# Side-chain changes at the interface of a nanobody and an arrestin-like protein

The target was an arrestin-like N-terminal domain-containing protein from Euzebya, possibly a single domain of it, with the sequence: MIVLETDRRVAVVGDVVRARASWQHDKAPKEVRVELRWYTEGRGTRNRGVVDRVVHTADAGPIPPVFEAVLTVPREGPVTYDGSMIRIRWEVHATVDVAWARDPDQSVPLVVRPGVAEDG

The starting binder was a nanobody with the sequence: QVQLVESGGGLVQPGGSLRLSCAASGFISNIRAMSWVRQAPGEGFEWVSSIFTDGFTVDGDSAKGRFTTSRDDAKNTLYLQMSNLQPEDTGVYYCATLQYDPSRRAITSWGQGTQVTVSS

Structure prediction before any mutation:
Amino acid sequence: MIVLETDRRVAVVGDVVRARASWQHDKAPKEVRVELRWYTEGRGTRNRGVVDRVVHTADAGPIPPVFEAVLTVPREGPVTYDGSMIRIRWEVHATVDVAWARDPDQSVPLVVRPGVAEDG
Amino acid sequence: QVQLVESGGGLVQPGGSLRLSCAASGFISNIRAMSWVRQAPGEGFEWVSSIFTDGFTVDGDSAKGRFTTSRDDAKNTLYLQMSNLQPEDTGVYYCATLQYDPSRRAITSWGQGTQVTVSS
């Protein structure tokens, strides 16, 4: 079982989103990966993108059963959009690669808003 | 690079207590978590505990109920308060950090360790 939490559910472009994953497993994972993603919903072909990713592999030593990732929402690119034909959605997605089983994964939705015309 | 210096180890009788310290210096920006990891003679590494930058701690099975992990943010120092020590707790205790490199991969840096010996 994996638990995924984020420090915010709404972010402005350029913001940092802090994600924390924890899991319960008898063996250490080989890798933990946390990604900031967007995807489209609606009619037609689904599009998606991974805009940021943090990976921790066990080759540098044991991985504790927790992982924190700091992900940046890019200043350029899509924002959350709720149109009649197409919608743009964002999520933070965590994957824990463990031997002997399907990789546990979990997502937390995120709303991305355009920036205010301030110094940034 | 991060430099990590552990101290506070020593010889103690069963049931005794020790407080370990780990001072971090150098490139300490972007540290996301600090951990205690131990190694008994002839064995692999065992994760003891981790603490995140906001003070949230996660304990391994060996630490629950007996060890307390804390951090002094002003001094960039990680502590492990150990109580009710038993011979099975004998080993070298390492401090480790989790931070990112420019390619957004997690990096672990390790200290040189401090010896804890529990013997009557």

The target site lay mainly on strands, mixing charged residues (Arg18, Arg20, Asp52, Glu68) with hydrophobic ones (Val54, Val66, Phe67, Val70), and included a loop bearing Pro62, Pro64 and Pro65. Both chains are numbered sequentially, without an antibody scheme. All structures, and all judgments of whether a mutation strengthened or weakened binding, came from computation rather than measurement.

## Trial 1: S50Y/A106Y

Tyrosines replaced the binder's Ser50 in CDR2 and Ala106 in CDR3. Neither had assignable contacts, since the starting design could not be placed reliably on the target. Following S50Y/A106Y, the target was predicted to be bound worse than by the starting design. The added aromatic bulk brought no defined interface, and the pair was dropped.

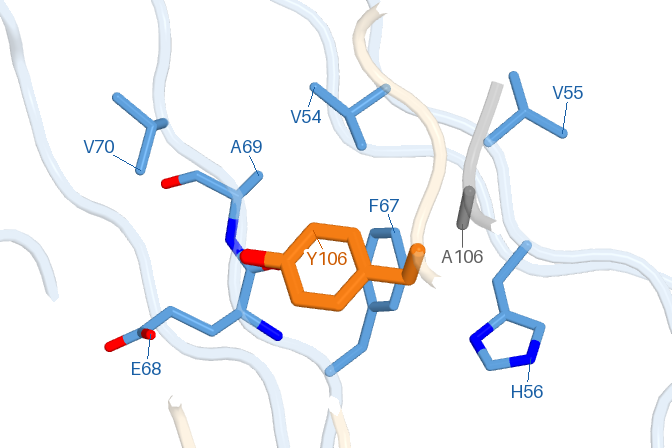
A106Y is shown with the old side chain gray, the new one orange, and target residues including Val55, His56 and Phe67 blue. Throughout, dashed lines are the polar contacts of just the one model drawn; the text counts only contacts that most of the models share.

## Trial 2: V58D/R104Q

The starting binder's Val58 in CDR2 became aspartate and Arg104 in CDR3 became glutamine, making its net charge more negative. With V58D/R104Q, the binder was expected to bind less tightly. Its placement remained uncertain, so no contact explained the decline, and neither mutation was kept.

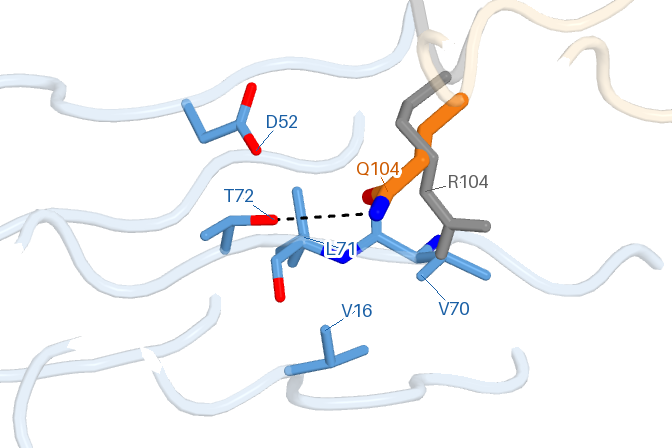
R104Q is shown near target Asp52, Val70 and Leu71, with the old binder laid onto the new pose.

## Trial 3: F56N/Y100R

Two aromatic residues of the starting binder, Phe56 in CDR2 and Tyr100 in CDR3, became asparagine and arginine. Carrying F56N/Y100R, the binder was predicted to attach less firmly, and the pair was discarded. Losing aromatic surface may have mattered, but there was no dependable pose to support that inference.

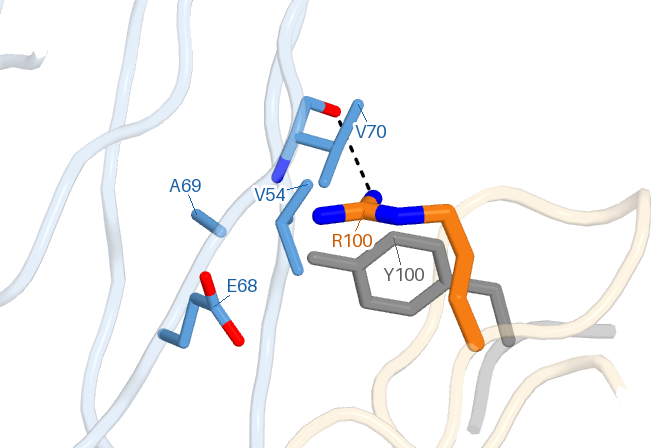
Y100R is shown with target Val54, Glu68, Ala69 and Val70.

## Trial 4: S50V/A106T

The binder's Ser50 and Ala106 received small, beta-branched side chains. Following S50V/A106T, modelled binding was worse than for the starting design, which was retained. No clear interface emerged, leaving open whether either position disfavored even modest extra bulk.

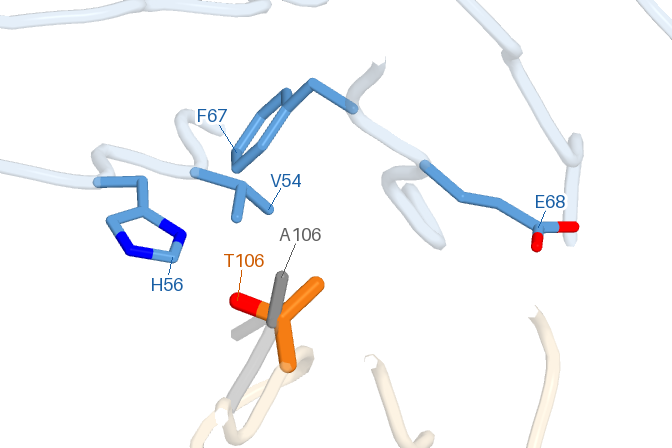
A106T is shown near target Val54, His56 and Phe67, with the old binder laid onto the new pose.

## Trial 5: D54Q/V58I

In the binder's CDR2, Asp54 became the longer, neutral glutamine, and Val58 grew by one carbon to isoleucine. With D54Q/V58I, the binder was expected to bind less tightly than the starting design. Its orientation was too uncertain to suggest a cause, and both mutations were set aside.

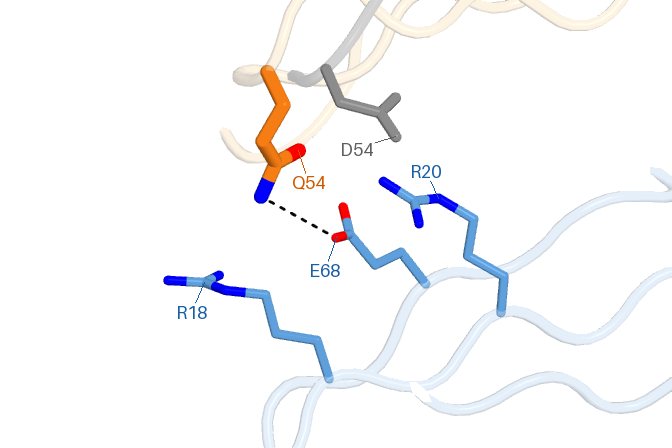
D54Q is shown with target Arg18, Arg20 and Glu68.

## Trial 6: D54Y/F56S

This pair moved an aromatic ring within the binder's CDR2, adding one in place of Asp54 and removing that of Phe56. Carrying D54Y/F56S, the binder was predicted to attach less firmly. No trustworthy contacts were available to explain this, and the starting design remained the best design so far.

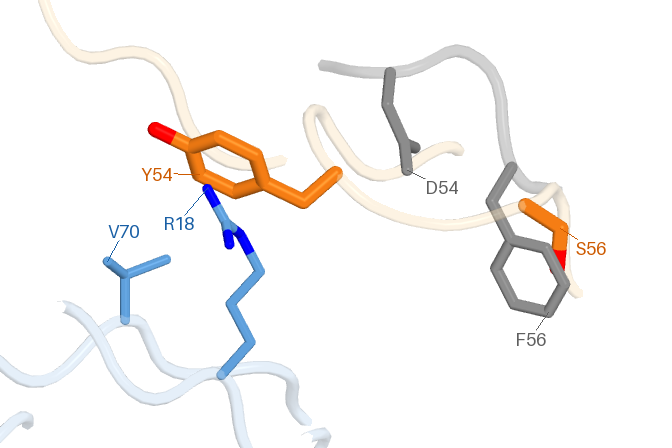
D54Y/F56S is shown near target Arg18 and Val70, with the old binder laid onto the new pose.

## Trial 7: I107S

The binder's Ile107, a hydrophobic CDR3 residue with no assignable partner, became serine. Following I107S, the target was predicted to be bound better than by the starting design, and the mutation was carried forward.

The binder now had a defined pose, although Ser107 only grazed target His56. So slight a contact hardly explained the gain; removing a bulky, branched side chain may instead have helped CDR3 settle against the target.

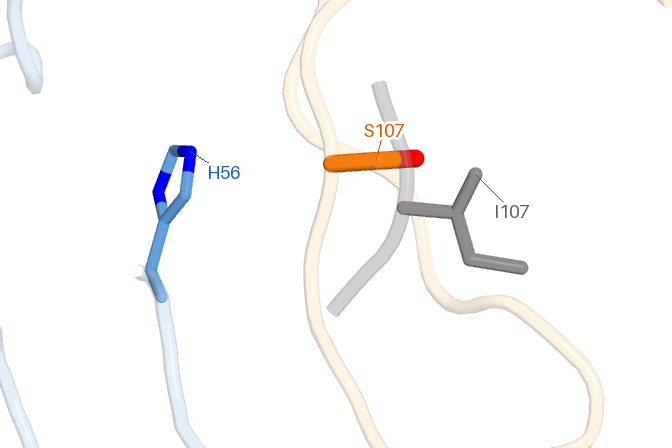
I107S is shown with target His56.

## Trial 8: D54N/V58F

The binder's Asp54, which now formed a salt bridge with target Arg20, became asparagine, and its Val58, which rested on target Val66, became phenylalanine. With D54N/V58F, the binder was expected to bind far more tightly, and both mutations joined I107S.

The pose shifted. Binder Asn54 lay against target Arg18, while Phe58 spread across target Glu5, Thr6, Asp7, Arg18, Ala19 and Arg20. Binder Ala33 gained contact with target Glu68, binder Trp47 met target Arg20, and binder Phe45 moved from target Pro62 to Pro65. Binder Ser50 left target Val66, and binder Arg32 no longer sat near the like-charged target Arg18. Broad packing by the ring and relief of repulsion plausibly outweighed the lost salt bridge, though neither mutation was tested alone.

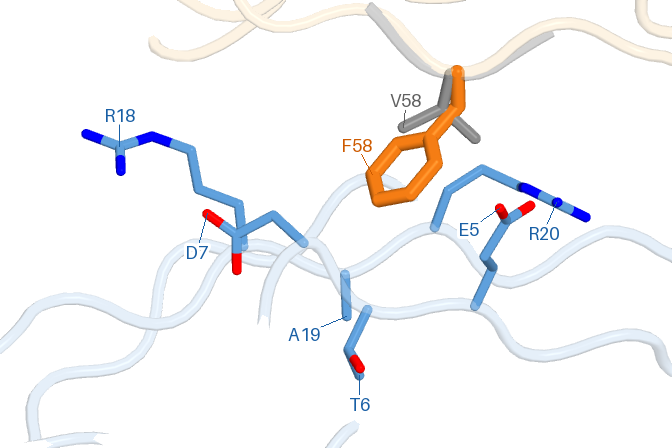
V58F is shown with target Glu5 to Asp7 and Arg18 to Arg20, with the old binder laid onto the new pose.

## Trial 9: S50H/A106N

Histidine replaced binder Ser50, which hydrogen-bonded to target Glu68. Asparagine replaced binder Ala106, which shared a backbone hydrogen bond with target Val55 and touched target His56 and Phe67. Carrying S50H/A106N, the binder was predicted to attach far less firmly than the best design so far, and the pair was rejected. The defined pose disappeared, perhaps because one or both positions lacked room for a larger residue.

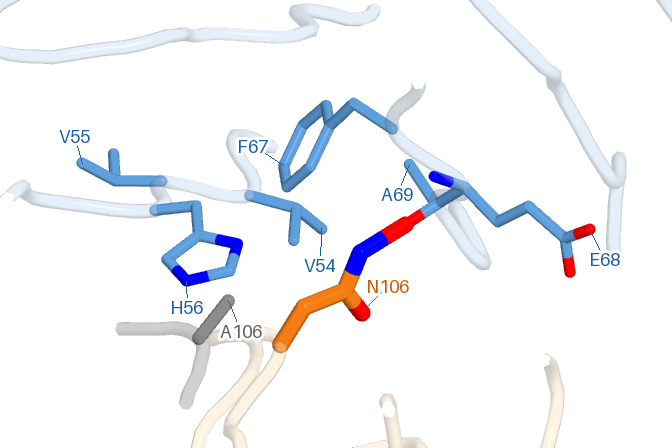
A106N is shown with target Val55, His56, Phe67 and their neighbors.

## Trial 10: L98Y/T108D

In the binder's CDR3, Leu98, which lay on target Phe67 and Glu68, became tyrosine. Binder Thr108, which hydrogen-bonded to target His56 and touched target Pro64, became aspartate. Following L98Y/T108D, computed binding was far worse, and neither mutation was kept. The variant could not be placed reliably. A rigid ring may have crowded the leucine's site, or a carboxylate may have been costly to bury beside proline.

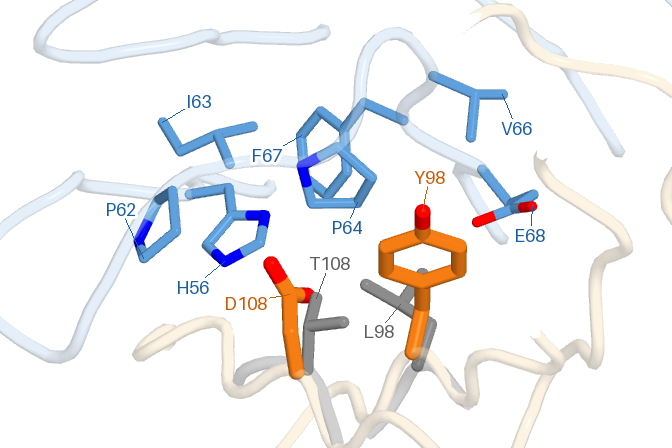
L98Y/T108D is shown near target His56, Pro64, Phe67 and Glu68, with the variant laid onto the earlier pose.

## Trial 11: S50K/Y100I

Binder Ser50, a partner of target Glu68, became lysine, and binder Tyr100 became isoleucine. The tyrosine had contacted target Val54, Phe67 and Val70 and hydrogen-bonded to the target backbone at Glu68 and Val70. With S50K/Y100I, the binder was expected to bind far less tightly, and the pair was dropped.

No credible pose remained. Lysine may have been too long for the serine's place despite its complementary charge, although the change at binder position 100 could also have contributed.

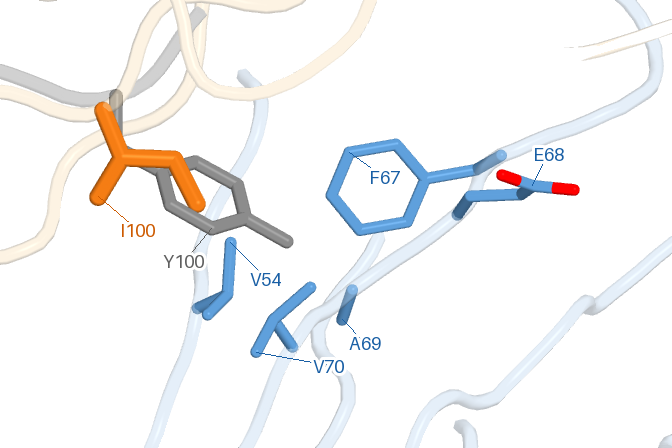
Y100I is shown with target Val54, Phe67, Glu68 and Val70.

## Trial 12: N54F/F58Y

Phenylalanine replaced binder Asn54, beside target Arg18, and tyrosine replaced binder Phe58, which covered target Glu5 to Asp7 and Arg18 to Arg20. Carrying N54F/F58Y, the binder was predicted to attach far less firmly, so the earlier residues stayed. The interface became undefined. Possibly the closely surrounded ring had no space for a hydroxyl, or the asparagine's site could not take an aromatic group.

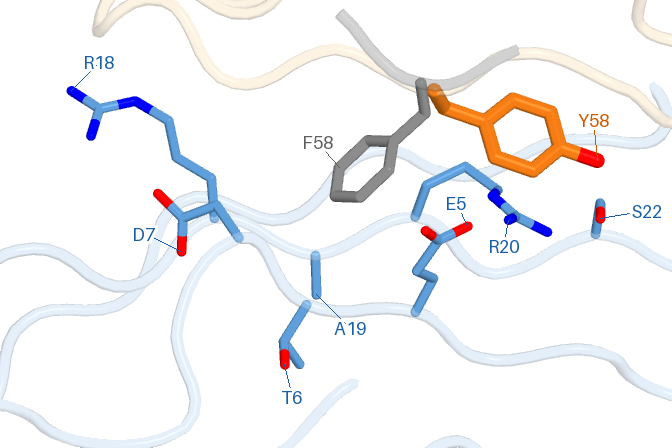
F58Y is shown near target Glu5 to Asp7 and Arg18 to Arg20, with the variant laid onto the earlier pose.

## Trial 13: F52V/L98S

Binder Phe52 in CDR2, which touched target Arg18, Glu68 and Val70, shrank to valine. Binder Leu98, on target Phe67 and Glu68, shrank to serine. Following F52V/L98S, the target was predicted to be bound far worse, and the pair was discarded. No reliable pose survived, plausibly because too much nonpolar packing had been removed around target Glu68.

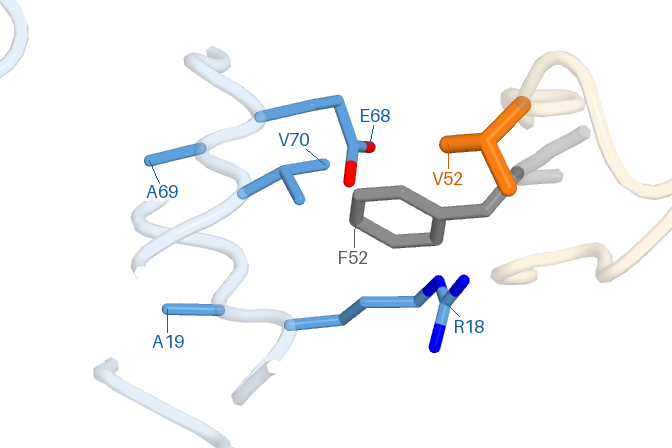
F52V is shown with target Arg18, Glu68 and Val70.

## Trial 14: R104F/T108F

Phenylalanines replaced binder Arg104 and Thr108. The arginine had formed a salt bridge with target Asp52, leaned on target Val54 and hydrogen-bonded to the target backbone at Val55 and Val70; the threonine had engaged target His56 and Pro64. With R104F/T108F, the binder was expected to bind far less tightly, and neither mutation was retained. Its placement became uncertain, perhaps because phenyl rings could replace neither the charge pairing nor the side-chain hydrogen bonds.

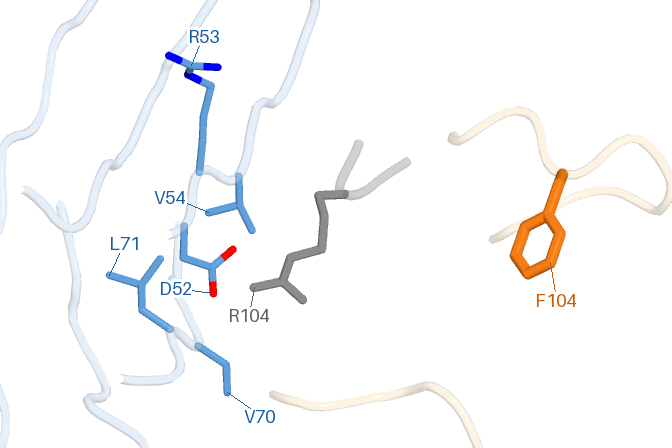
R104F is shown near target Asp52, Val54 and Val70, with the variant laid onto the earlier pose.

## Trial 15: S35K/Y100E

Binder Ser35 in CDR1, which only brushed target Val66 and Glu68, became lysine. Binder Tyr100, which engaged target Val54, Phe67, Glu68 and Val70, became glutamate. Carrying S35K/Y100E, the binder was predicted to attach more firmly, and it became the best design so far.

Lys35 formed a salt bridge with target Glu68 and packed against both that residue and target Pro64. Glu100 kept only the contact with target Val54. The new charge pair offered a plausible reason for the gain, though the mutations were not separated. The tyrosine's many contacts were dispensable, at least alongside Lys35.

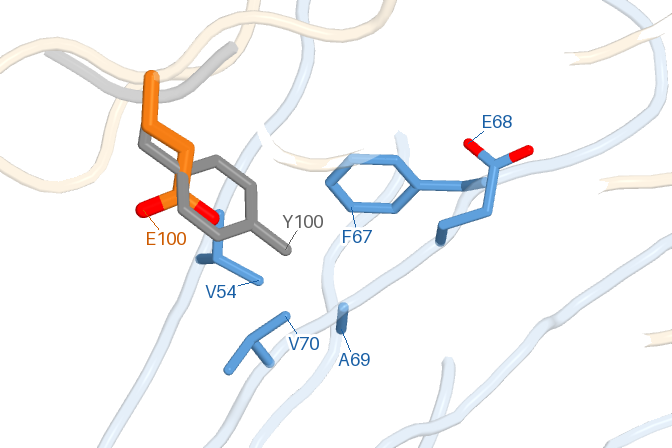
Y100E is shown with target Val54, Phe67, Glu68 and Val70.

## Trial 16: F52V/R105N

Binder Phe52, still on target Arg18, Glu68 and Val70, became valine, while binder Arg105 in CDR3, which skimmed target Val55 and Thr57, became asparagine. Following F52V/R105N, modelled binding was worse than for the best design so far, which was retained.

Val52 reached only target Glu68, and Asn105 grazed target Val55. Binder Phe56 gained contact with target Arg18, but binder Asn54 lost its hydrogen bond and packing there, and binder Lys35 lost its packing on target Glu68. The ring may therefore have supported neighboring contacts as well as its own.

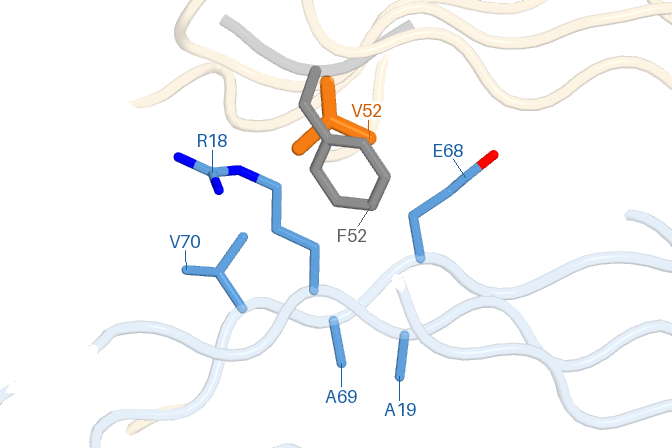
F52V is shown with target Arg18, Ala19 and Glu68 to Val70.

## Trial 17: S50D/R104E

Acidic residues replaced binder Ser50, hydrogen-bonded to target Glu68, and binder Arg104, paired with target Asp52. With S50D/R104E, the binder was expected to bind far less tightly, and the pair was rejected. No dependable interface remained. Repulsion was a likely cause, since each new carboxylate would have faced a target carboxylate in the previous pose.

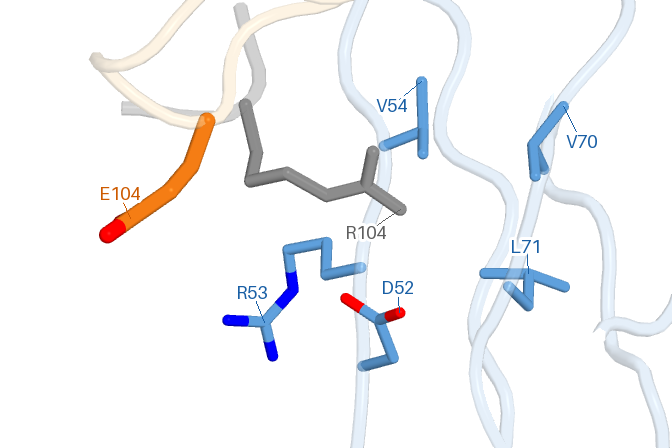
R104E is shown with target Asp52, Arg53, Val54 and Val70.

## Trial 18: F52W/L98R

Tryptophan replaced binder Phe52, which spanned target Arg18, Glu68 and Val70, and arginine replaced binder Leu98, on target Phe67 and Glu68. Carrying F52W/L98R, the binder was predicted to attach far less firmly, and neither mutation was kept.

Trp52 contacted target Glu68, Ala69 and Val70 but not Arg18. Arg98 touched target Phe67 and hydrogen-bonded to the backbone of target Glu68. Binder Asn54 again lost its hold on target Arg18, and binder Lys35 its packing on target Glu68. The larger residues may have disturbed more useful contacts than they added.

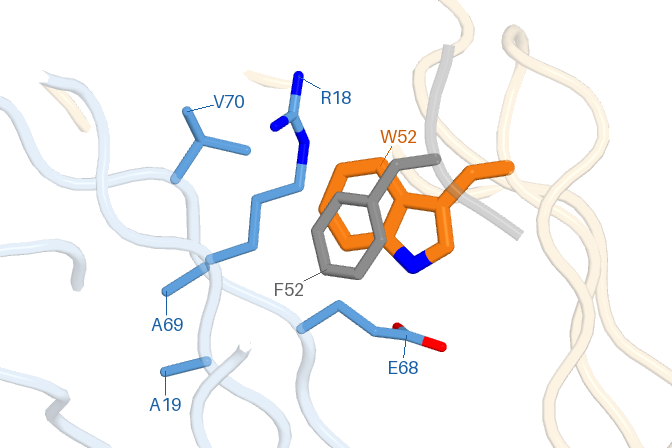
F52W is shown with target Arg18, Ala19 and Glu68 to Val70.

## The resulting design and the target's preferences

The best design overall carried S35K/D54N/V58F/Y100E/I107S and was predicted to bind far better than the starting nanobody. Its sequence was: QVQLVESGGGLVQPGGSLRLSCAASGFISNIRAMKWVRQAPGEGFEWVSSIFTNGFTFDGDSAKGRFTTSRDDAKNTLYLQMSNLQPEDTGVYYCATLQEDPSRRASTSWGQGTQVTVSS

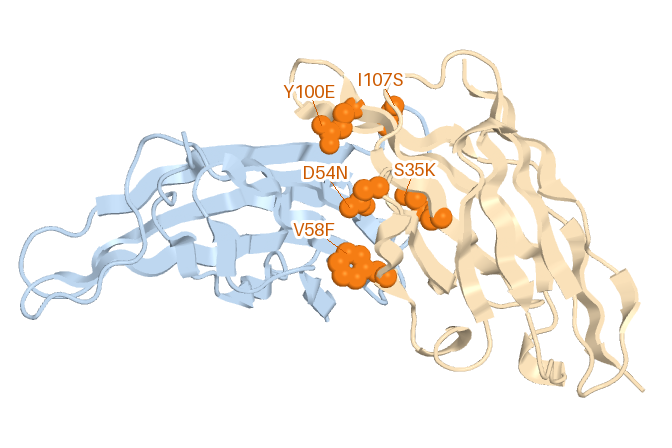
The whole complex is shown with the target pale blue, the binder pale orange and the side chains that differ from the start as orange spheres.

Its confidently modelled interface drew on all three CDRs and on the framework, where binder Val37, Phe45 and Trp110 met the target's proline-rich loop and binder Trp47 covered target Arg20, Ser22 and Val66. Because only I107S was tested alone, preferences at other positions were inferred from pairs.

Around target Glu68, the predictions favored a binder with lysine at 35 for charge pairing, a small hydrogen-bonding serine at 50, and phenylalanine at 52 and leucine at 98 for packing. Near target Arg18, they favored neutral asparagine at binder position 54 together with phenylalanine at 58. Along target Asp52 to His56, they favored the binder's positive Arg104, compact Ala106 and hydrogen-bonding Thr108, with serine over isoleucine at 107. Binder position 100 did not need a ring when Lys35 was present.

The predictions disfavored designs that enlarged binder positions 50 or 106, resized 52 or 98 in either direction, put an aromatic ring at 54, removed the positive charge at 104, or set acidic side chains against target Asp52 and Glu68.